User: A phenylalanine on one helix of ribosome-binding factor A, from Clostridia, marks the site for this antibody Fv. The target sequence, possibly just one domain, is: MAVIESEFKKALSEVISEMKDPRISGMTSVTRIEISRDLSCAKAYISVYDDEKKKKSTFETLAHAEHFIKNEIGSKISIRRLPEIRFIPDYSIEYGSRINELLKKV

The starting Fv is: VH: EVQLVESGGGLVQPGGSLRLSCAASGFTLSNYKMHWVRQAPGKGLEWVGWIASKFYATNYADSVKGRFTISADTSKNTAYLQMNSLRAEDTAVYYCARGRKIRSKSASYSNIMDYWGQGTLVTVSS VL: DIQMTQSPSSLSASVGDRVTITCRASQDIRRKLAWYQQKPGKAPKLLIYSASSLQSGVPSRFSGSGSGTDFTLTISSLQPEDFATYYCQQTKIPPFTFGQGTKVEIK

Predicted starting complex, target first:
């Protein structure tokens, strides 16, 4: 599982980097991939370093392109079943920064 | 009827630039991956790159990366190949070809080319 | 890059002969292989995709087989109109490399 999640992450990152859609932030990265055991679903955690409008447009655009992205990944990796992809915001960096800012106010 | 017509080929000096066009009819170009493939005189086929214009996605062979740019104008149903810093080894007949339909659910069709244009000759020579 | 090697480079055969062309990939491409026919002065024409699937409008005398690294195009009964050069292409990952071609001449 860890090997296939790593290969999937690399392939997804490559596909996103090939998309020059202006609605996708240039500061978009795939941070983690979780694939279900039956390979039916892949959760792709995405970090976007941009304003809220651009973050929203990035996730909407990725979701709209899901079938295209899935097919491009299928041409790059060997996988028994090609999962449906859910793009999930990764707030871990922002959460840590918000905690630090709150601690400074004390 | 599906048709692809390339144009814009000609004679150009090394270091020069040229833009090729691929006018599509009988289908909506933005619904398909569009490929460029070249063939040097008396030689085999070499894949150049593709565009999926609906998703603003492109991909290029290493031999042309950084020098060639594939684009599309959906209002004209036309794809373009901009060739810069041309070299003698870029001399070839350039074909555009229609790839698989974007949003196809079948991975078994990936990257085949079912309809091709007639080609346009680019000669890079002093 | 995945190298595609065709064999033979050329052949001569008589009308009615069974002709076999092979294509070898430098690494596993599963079944992501296409075969094209090119006649002089013309663009290539897709014959076979996914290693063995016949493109619409292509005569049933053409067939493809193989998976992994070794692939075969077969013409079961060669016809005069089959004079052409044949190319295999891997369709798995960019660059989508072609074999060097096999020229088929009719005696």
């Amino acid at each position: 599982m860890a090997v296939i999640e790593s290969e999937f992450k690399k392939a997804l990152s490559e596909v996103i980097s090939e998309m020059k859609d202006p609605r996708i932030s240039g500061m978009t990265s795939v941070t983690r991939i979780e694939i279900s055991r039956d390979l039916s679903c892949a959760k792709a955690y995405i970090s976007v370093y941009d304003d809220e409008k651009k973050k929203k447009s990035t996730f909407e655009t990725l979701a709209h392109a899901e079938h295209f992205i899935k097919n491009e990944i299928g041409s790059k990796i060997s996988i028994r079943r090609l999962p449906e992809i859910r793009f999930i915001p990764d707030y871990s960096i922002e959460y840590g920064s918000r905690i630090n800012e709150l601690l400074k106010k004390v | 009827e599906v048709q692809l017509v390339e144009s814009g080929g000609g004679l150009v000096q090394p270091g020069g630039s040229l833009r090729l066009s691929c006018a599509a009819s009988g289908f909506t170009l933005s619904n398909y991956k569009m490929h460029w493939v070249r063939q040097a005189p008396g030689k085999g086929l070499e894949w150049v790159g593709w565009i999926a214009s609906k998703f603003y996605a492109t991909n290029y062979a290493d031999s042309v990366k950084g020098r060639f740019t594939i684009s599309a104008d959906t209002s004209k149903n036309t794809a373009y190949l901009q060739m810069n810093s041309l070299r003698a080894e870029d001399t070839a007949v350039y074909y555009c070809a229609r790839g698989r339909k974007i949003r196809s659910k079948s991975a078994s069709y990936s990257n085949i080319m079912d309809y091709w244009g007639q080609g346009t000759l680019v000669t890079v020579s002093s | 890059d995945i190298q595609m090697t065709q064999s033979p480079s050329s052949l001569s055969a008589s009308v009615g002969d069974r002709v076999t062309i092979t294509c070898r990939a430098s690494q596993d491409i599963r079944r992501k292989l296409a075969w094209y026919q090119q006649k002089p002065g013309k663009a290539p024409k897709l014959l076979i995709y996914s290693a063995s699937s016949l493109q619409s409008g292509v005569p049933s005398r053409f067939s493809g087989s193989g998976s992994g690294t070794d692939f075969t195009l077969t013409i079961s009964s060669l016809q005069p109109e089959d004079f052409a050069t044949y190319y295999c292409q891997q369709t798995k990952i960019p660059p989508f490399t072609f074999g060097q071609g096999t020229k088929v001449e009719i005696k």

How do they meet?

Reply: All structures here are computed, and each swap's effect is inferred from the modelled interface rather than measured. H: and L: mark the antibody's heavy and light chains, each numbered sequentially, and residues without a prefix belong to the target.

That phenylalanine, Phe68, lies against H:Ala52, H:Phe55 and H:Ala57 of CDR-H2. Nearby, H:Lys33 forms a salt bridge with Glu72, and H:Tyr56 rests on the target loop from Lys20 to Pro22.

User: What happens with H:Ala52→Trp and H:Tyr56→Glu?

Reply: The pair is expected to reduce affinity greatly. H:Ala52 sits against Phe68, where tryptophan may have no room. Glutamate at H:56 gives up the ring covering Lys20, Asp21 and Pro22, and could repel Asp21. The mutant has no reliable pose, so either swap could be responsible.

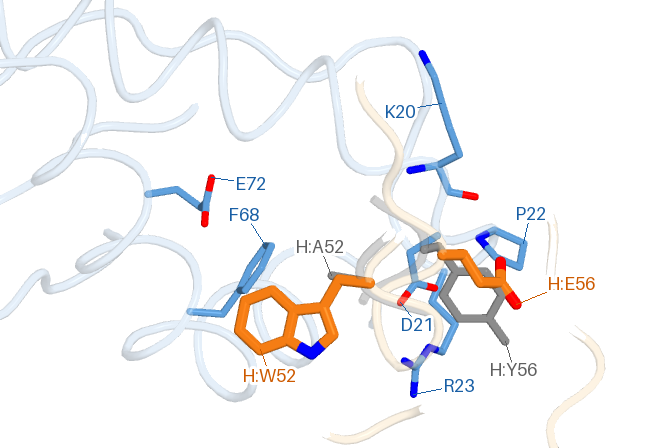
H:Ala52→Trp and H:Tyr56→Glu laid onto the earlier pose, with old side chains gray, new ones orange and target residues, including Lys20, Pro22 and Phe68, blue. These views use one predicted model apiece and draw its polar contacts as dashes; some don't hold up in repeat predictions, and the text doesn't count them.

User: And H:Tyr56→Leu with L:Ile93→Lys?

Reply: This mutant is expected to reduce affinity. Leucine lacks tyrosine's flat face for the Lys20 loop, while in CDR-L3 a positive charge replaces an isoleucine that grazes Ser75 and Lys76. Either could be unfavorable, but the placement is too uncertain to tell.

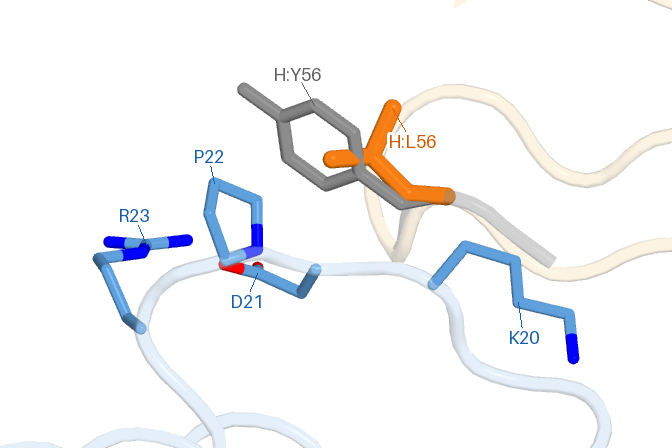
H:Tyr56→Leu beside target Lys20, Asp21, Pro22 and Arg23.

User: What about H:Phe55→Tyr with L:Ile93→Ser?

Reply: Together they are expected to enhance affinity, and both are carried forward. Tyrosine keeps the ring against Ala65 and Phe68 and adds a hydroxyl. The smaller serine settles against Ser75, which isoleucine only brushed, and H:Trp50 now reaches Phe68 too. The fit seems closer, though neither swap can be credited alone.

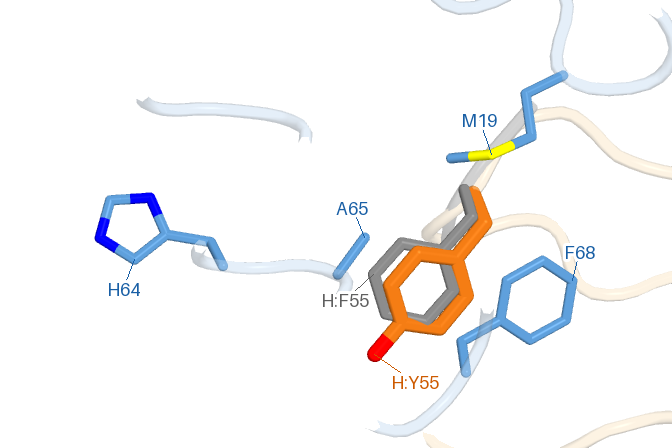
H:Phe55→Tyr among target Met19, His64, Ala65 and Phe68.

User: How do H:Tyr55→Gly, H:Ser110→Ala and L:Pro94→Arg fare?

Reply: They are expected to reduce affinity sharply against the best design so far. No dependable pose emerges. H:Ser110 has no stable contact to lose and L:Pro94 only skims Ser75, so removing the ring from Ala65 and Phe68 is the likeliest cause, although replacing proline could also reshape CDR-L3.

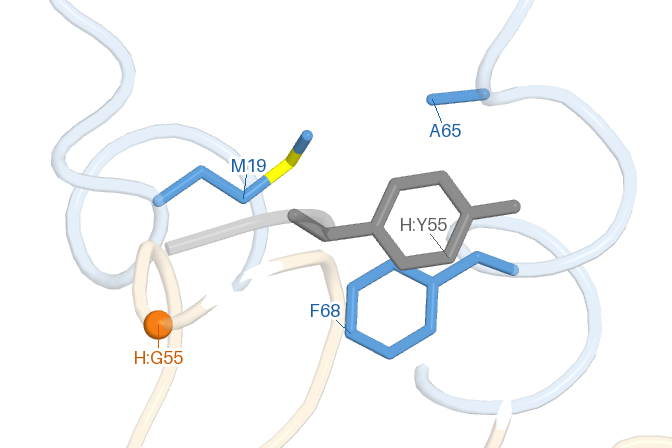
H:Tyr55→Gly laid onto the earlier pose, near target Met19, Ala65 and Phe68.

User: Suppose H:Tyr55→Phe comes with H:Tyr56→Gly?

Reply: That is expected to reduce affinity by a wide margin. Phenylalanine, the starting residue, still covers Ala65 and Phe68, and H:Ile102 gains contact with Phe68. Glycine keeps the backbone hydrogen bond to Lys20 but loses the packing along Lys20, Asp21 and Pro22. This suggests that the backbone bond alone is insufficient, though the lost hydroxyl at H:55 may contribute.

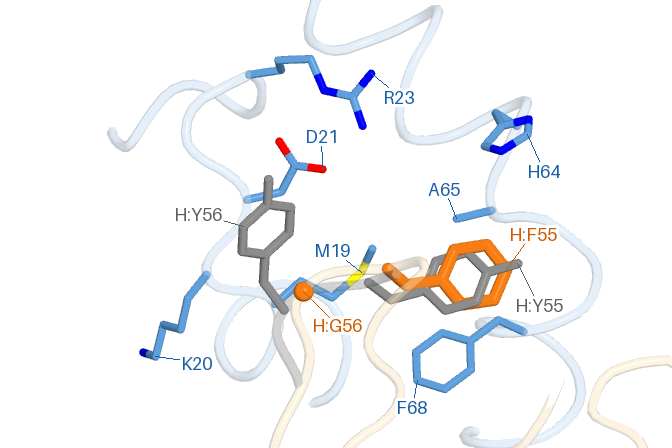
H:Tyr55→Phe and H:Tyr56→Gly near target Lys20, Asp21, Ala65 and Phe68.

User: In CDR-H3, what do H:Ser104→His and H:Tyr109→Asn do?

Reply: They are expected to leave affinity about the same, and neither is kept. In the best design so far, H:104 bonds to His67 through its backbone, which histidine can do as well as serine. H:109 makes no lasting contact before or after.

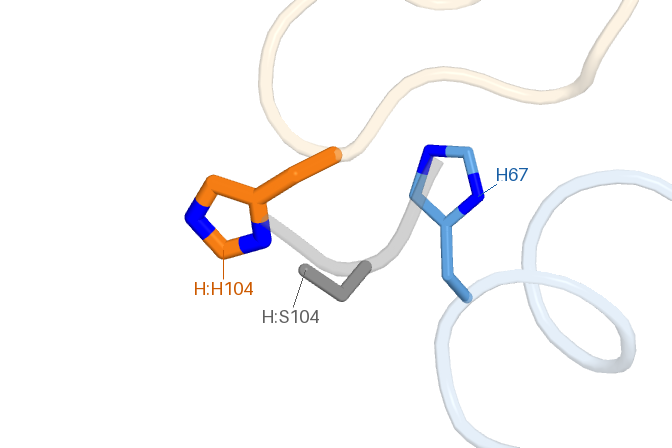
H:Ser104→His near target His67, with the old binder laid onto the new pose.

User: And H:Tyr56→Phe, H:Ser110→His and L:Arg30→Asp?

Reply: Little change in affinity is expected, so the best design so far stands. Phenylalanine preserves both the backbone bond to Lys20 and the packing from Lys20 to Pro22, implying that the ring matters more than its hydroxyl. Histidine merely brushes Asn71, and aspartate in CDR-L1 gives up only faint contact with Ile79 and Arg80.

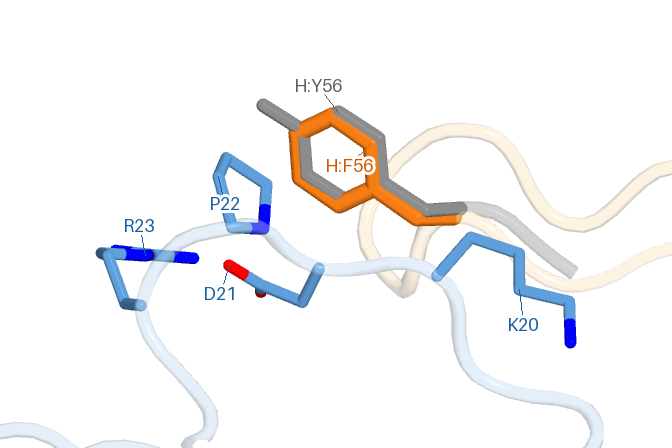
H:Tyr56→Phe against target Lys20, Asp21, Pro22 and Arg23.

User: What does L:Lys92→Arg do alone?

Reply: It is expected to enhance affinity and is carried forward. Lysine hovers near Gly74, Ser75, Ile77 and Ser78, whereas arginine hydrogen bonds to the backbone of Gly74 and Ile77. Carbonyls are often exposed where a helix ends, and arginine's broad guanidinium group can bridge them. With the charge unchanged, geometry probably explains the gain.

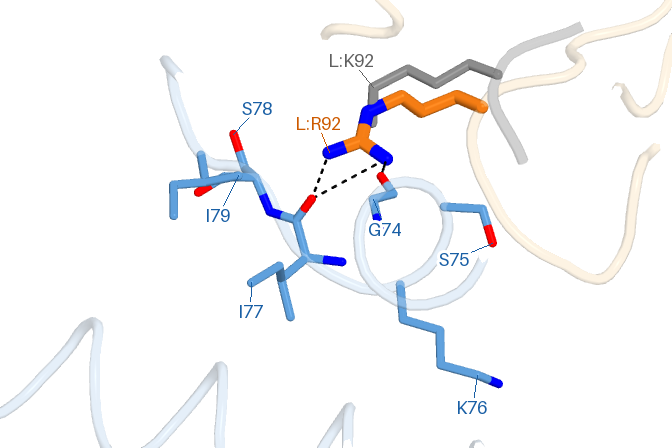
L:Lys92→Arg beside the target stretch from Gly74 to Ile79.

User: What comes of H:Asn31→Asp, H:Lys54→Glu and H:Ala57→Ser?

Reply: This combination is expected to enhance affinity, and all three swaps are kept. Lysine at H:54 has no settled partner, but glutamate gains a salt bridge and a backbone hydrogen bond with Arg23. Serine stays against Met19 and Phe68, and H:31 remains out of contact.

Meanwhile H:Tyr55 gains packing on Met19 and hydrogen bonds to His64, including its backbone, while H:Asn59 loses its bond to Glu18. Matching Arg23's charge is an attractive explanation, but no mutant isolates it.

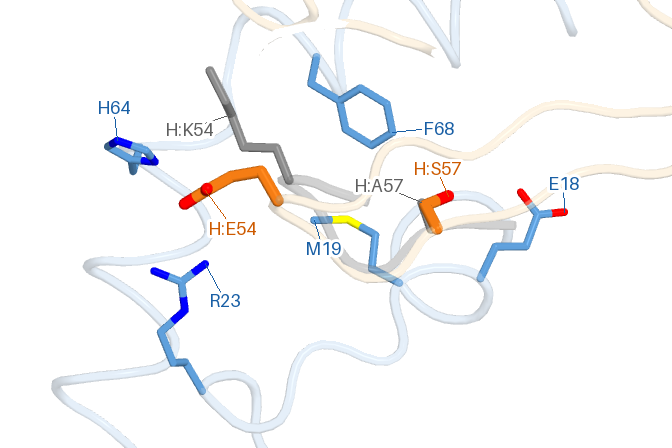
H:Ala57→Ser and H:Lys54→Glu near target Met19, Arg23, His64 and Phe68.

User: How about H:Ser104→Gly with L:Arg30→Asn?

Reply: These are expected to reduce affinity. The backbone of H:Ser104, bonded to Asn71 in the best design so far, loses that hold as glycine, and L:30 loses a light touch on Ile79. Farther away, H:Glu54 releases Arg23 and H:Tyr55 leaves Met19. Glycine's flexibility may loosen CDR-H3 and shift the whole fit.

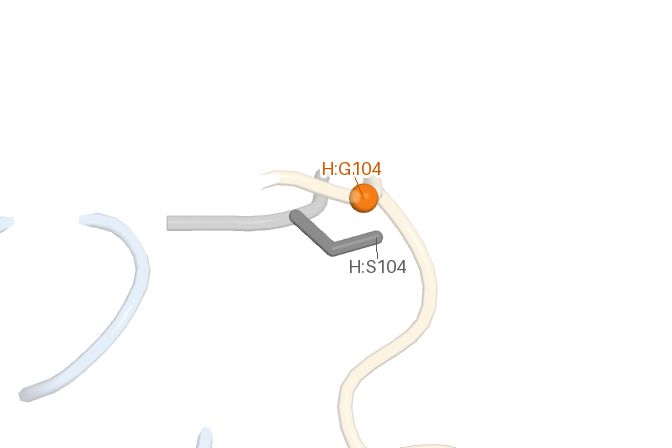
H:Ser104→Gly, with no target residue near enough to draw.

User: And L:Arg30→Asn by itself?

Reply: Affinity is expected to hold roughly steady, and the swap is not adopted. Only the marginal Ile79 contact disappears. That points to glycine at H:104 as the cause of the previous mutant's decline.

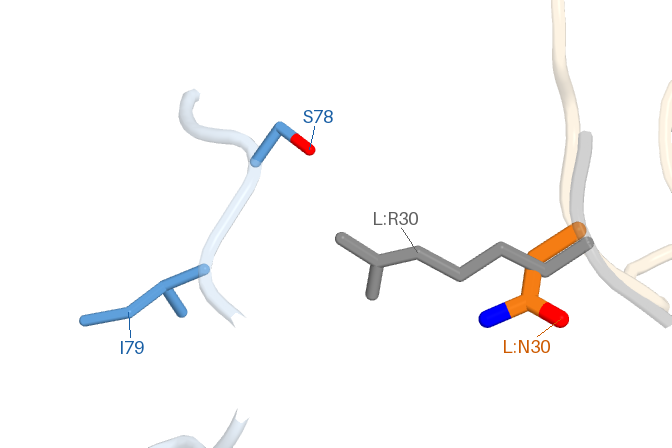
L:Arg30→Asn near target Ser78 and Ile79.

User: What about H:Ala52→Pro?

Reply: This single swap is expected to reduce affinity severely. Alanine fits against Phe68, but with proline the complex has no trustworthy pose. Proline restricts the backbone and removes its amide hydrogen, so it may distort CDR-H2 or crowd the ring. Along with the tryptophan mutant, this suggests a tight spot with little tolerance for reshaping.

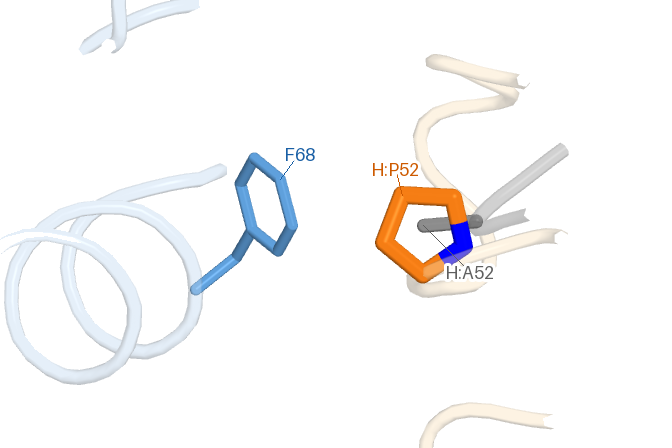
H:Ala52→Pro beside target Phe68.

User: Does H:Ser110→Thr with L:Arg30→Asn change anything?

Reply: No appreciable shift in affinity is expected, and neither is retained. Threonine just grazes Asn71, and asparagine again lets go of Ile79. Both positions appear peripheral.

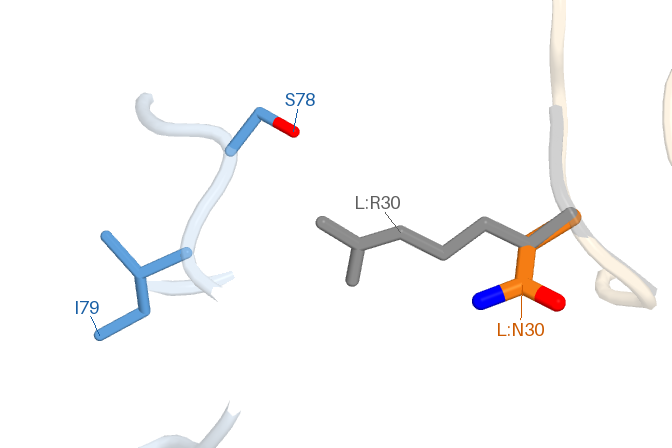
L:Arg30→Asn alongside target Ser78 and Ile79.

User: What of H:Arg103→Tyr, H:Lys105→Asn and H:Ser106→Asn?

Reply: The trio is expected to reduce affinity substantially. The new H:103 and H:105 side chains still lie against His64 and His67, respectively, while H:106 loses its slight contact with Asn71. H:Ile102 also loses a backbone-to-backbone hydrogen bond with Phe68, and new contacts from L:Arg92 and L:Ser93 to Ser75 do not compensate. An altered CDR-H3 shape or the loss of positive charge could be responsible, but the contacts single out no one swap.

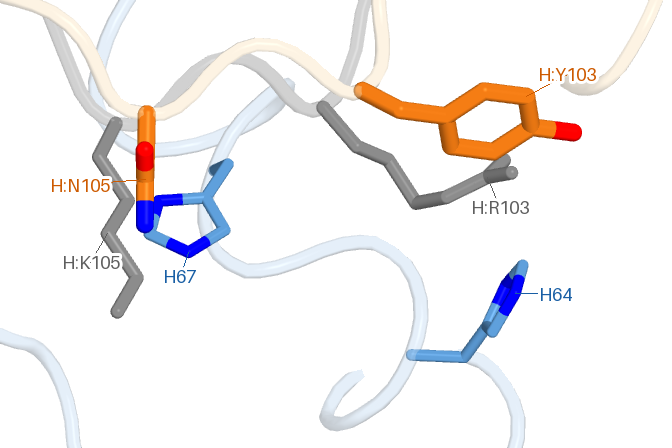
H:Lys105→Asn and H:Arg103→Tyr against target His64 and His67.

User: And H:Ser57→Val with L:Pro94→Tyr?

Reply: Affinity is expected to stay much as it is, so neither is kept. Valine holds Met19 and Phe68 and also reaches Glu18. Tyrosine hydrogen bonds to Glu72, where proline only skimmed Ser75. The added contacts do not explain the flat result, and they show that more contact need not mean a better prediction.

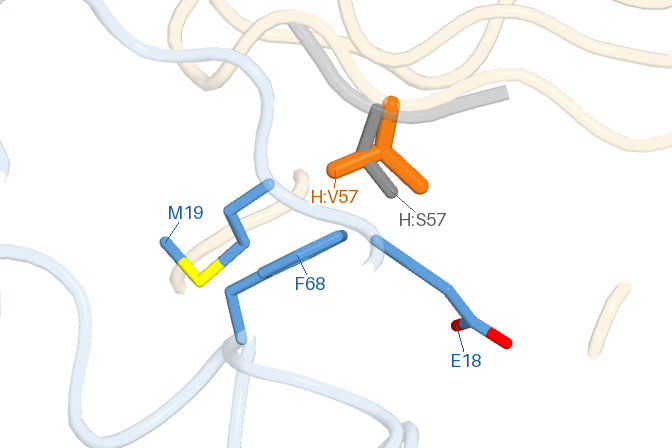
H:Ser57→Val among target Glu18, Met19 and Phe68.

User: What happens with H:Tyr55→Asn and L:Arg30→Ser?

Reply: They are expected to reduce affinity steeply. The pose becomes uncertain. Other swaps at L:30 were tolerated, so suspicion falls on H:55. Tyrosine there lies against Met19, His64, Ala65 and Phe68 and hydrogen bonds to His64, and a short polar amide probably cannot fill that largely hydrophobic space.

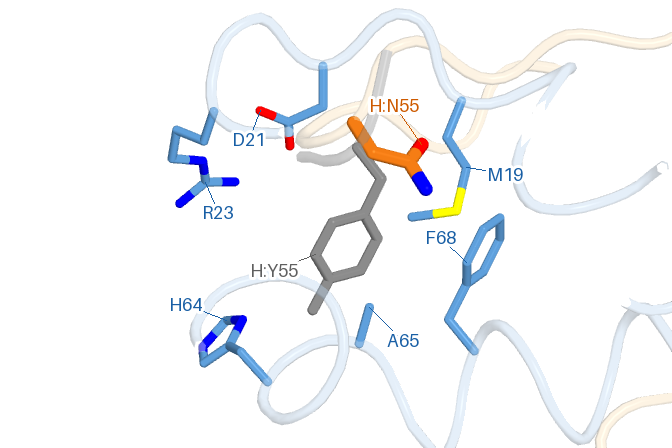
H:Tyr55→Asn laid onto the earlier pose, among target Met19, His64, Ala65 and Phe68.

User: And H:Lys105→Gly?

Reply: On its own, it is expected to reduce affinity. Lysine rests along His67, which glycine scarcely reaches. As with glycine at H:104, H:Glu54 loses Arg23 and H:Tyr55 loses Met19, suggesting that a well-seated CDR-H3 helps hold CDR-H2 in place.

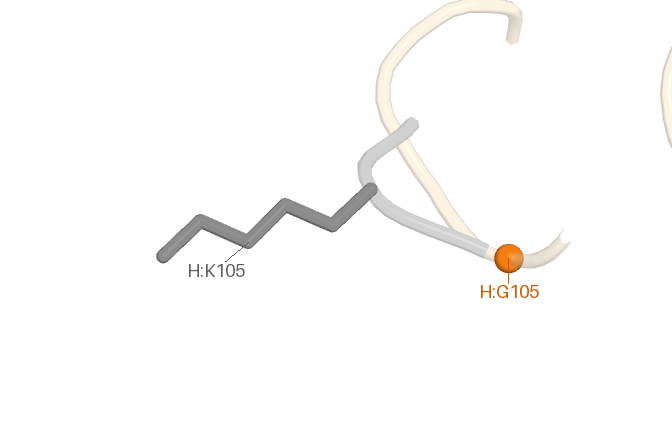
H:Lys105→Gly with the old binder laid onto the new pose and no target residue near enough to draw.

User: Which design comes out best overall?

Reply: It is the one carrying H:Asn31→Asp, H:Lys54→Glu, H:Phe55→Tyr, H:Ala57→Ser, L:Lys92→Arg and L:Ile93→Ser. These swaps are expected to enhance affinity greatly over the start, and the interface is modelled with confidence. Its sequence is: VH: EVQLVESGGGLVQPGGSLRLSCAASGFTLSDYKMHWVRQAPGKGLEWVGWIASEYYSTNYADSVKGRFTISADTSKNTAYLQMNSLRAEDTAVYYCARGRKIRSKSASYSNIMDYWGQGTLVTVSS VL: DIQMTQSPSSLSASVGDRVTITCRASQDIRRKLAWYQQKPGKAPKLLIYSASSLQSGVPSRFSGSGSGTDFTLTISSLQPEDFATYYCQQTRSPPFTFGQGTKVEIK

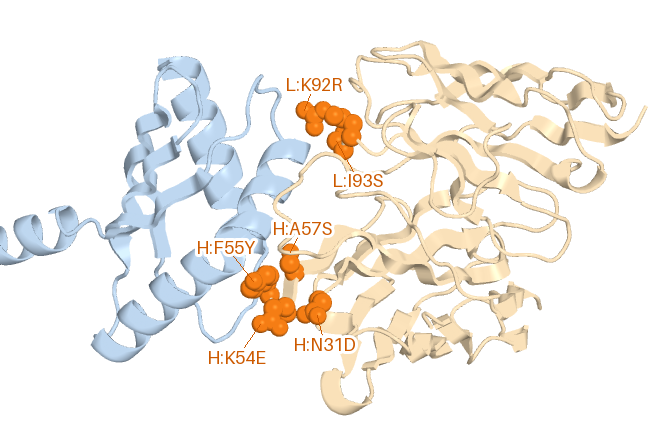
The whole final complex, with the target pale blue, the binder pale orange and side chains that differ from the start as orange spheres.

User: So what does this target want from a binder?

Reply: The predictions favor enclosing Phe68 with H:Trp50, a small alanine at H:52, an aromatic ring at H:55 and H:Ile102, with alanine, serine or valine tolerated at H:57. Tyrosine suits H:55 because it can also hydrogen bond to His64. The Lys20 to Pro22 loop calls for another ring at H:56, either tyrosine or phenylalanine.

Around that core, they favor arginine at L:92 for the backbone of Gly74 and Ile77. The best design also pairs H:Glu54 with Arg23 and H:Lys33 with Glu72, though neither pairing is tested alone. In CDR-H3, it keeps H:Arg103 on His64, the H:Ser104 backbone on Asn71 and H:Lys105 on His67. L:30, H:109 and H:110 appear forgiving.

The predictions disfavor proline and probably bulk at H:52, losing either ring at H:55 or H:56, glycine at H:104 or H:105, and replacing H:103, H:105 and H:106 together.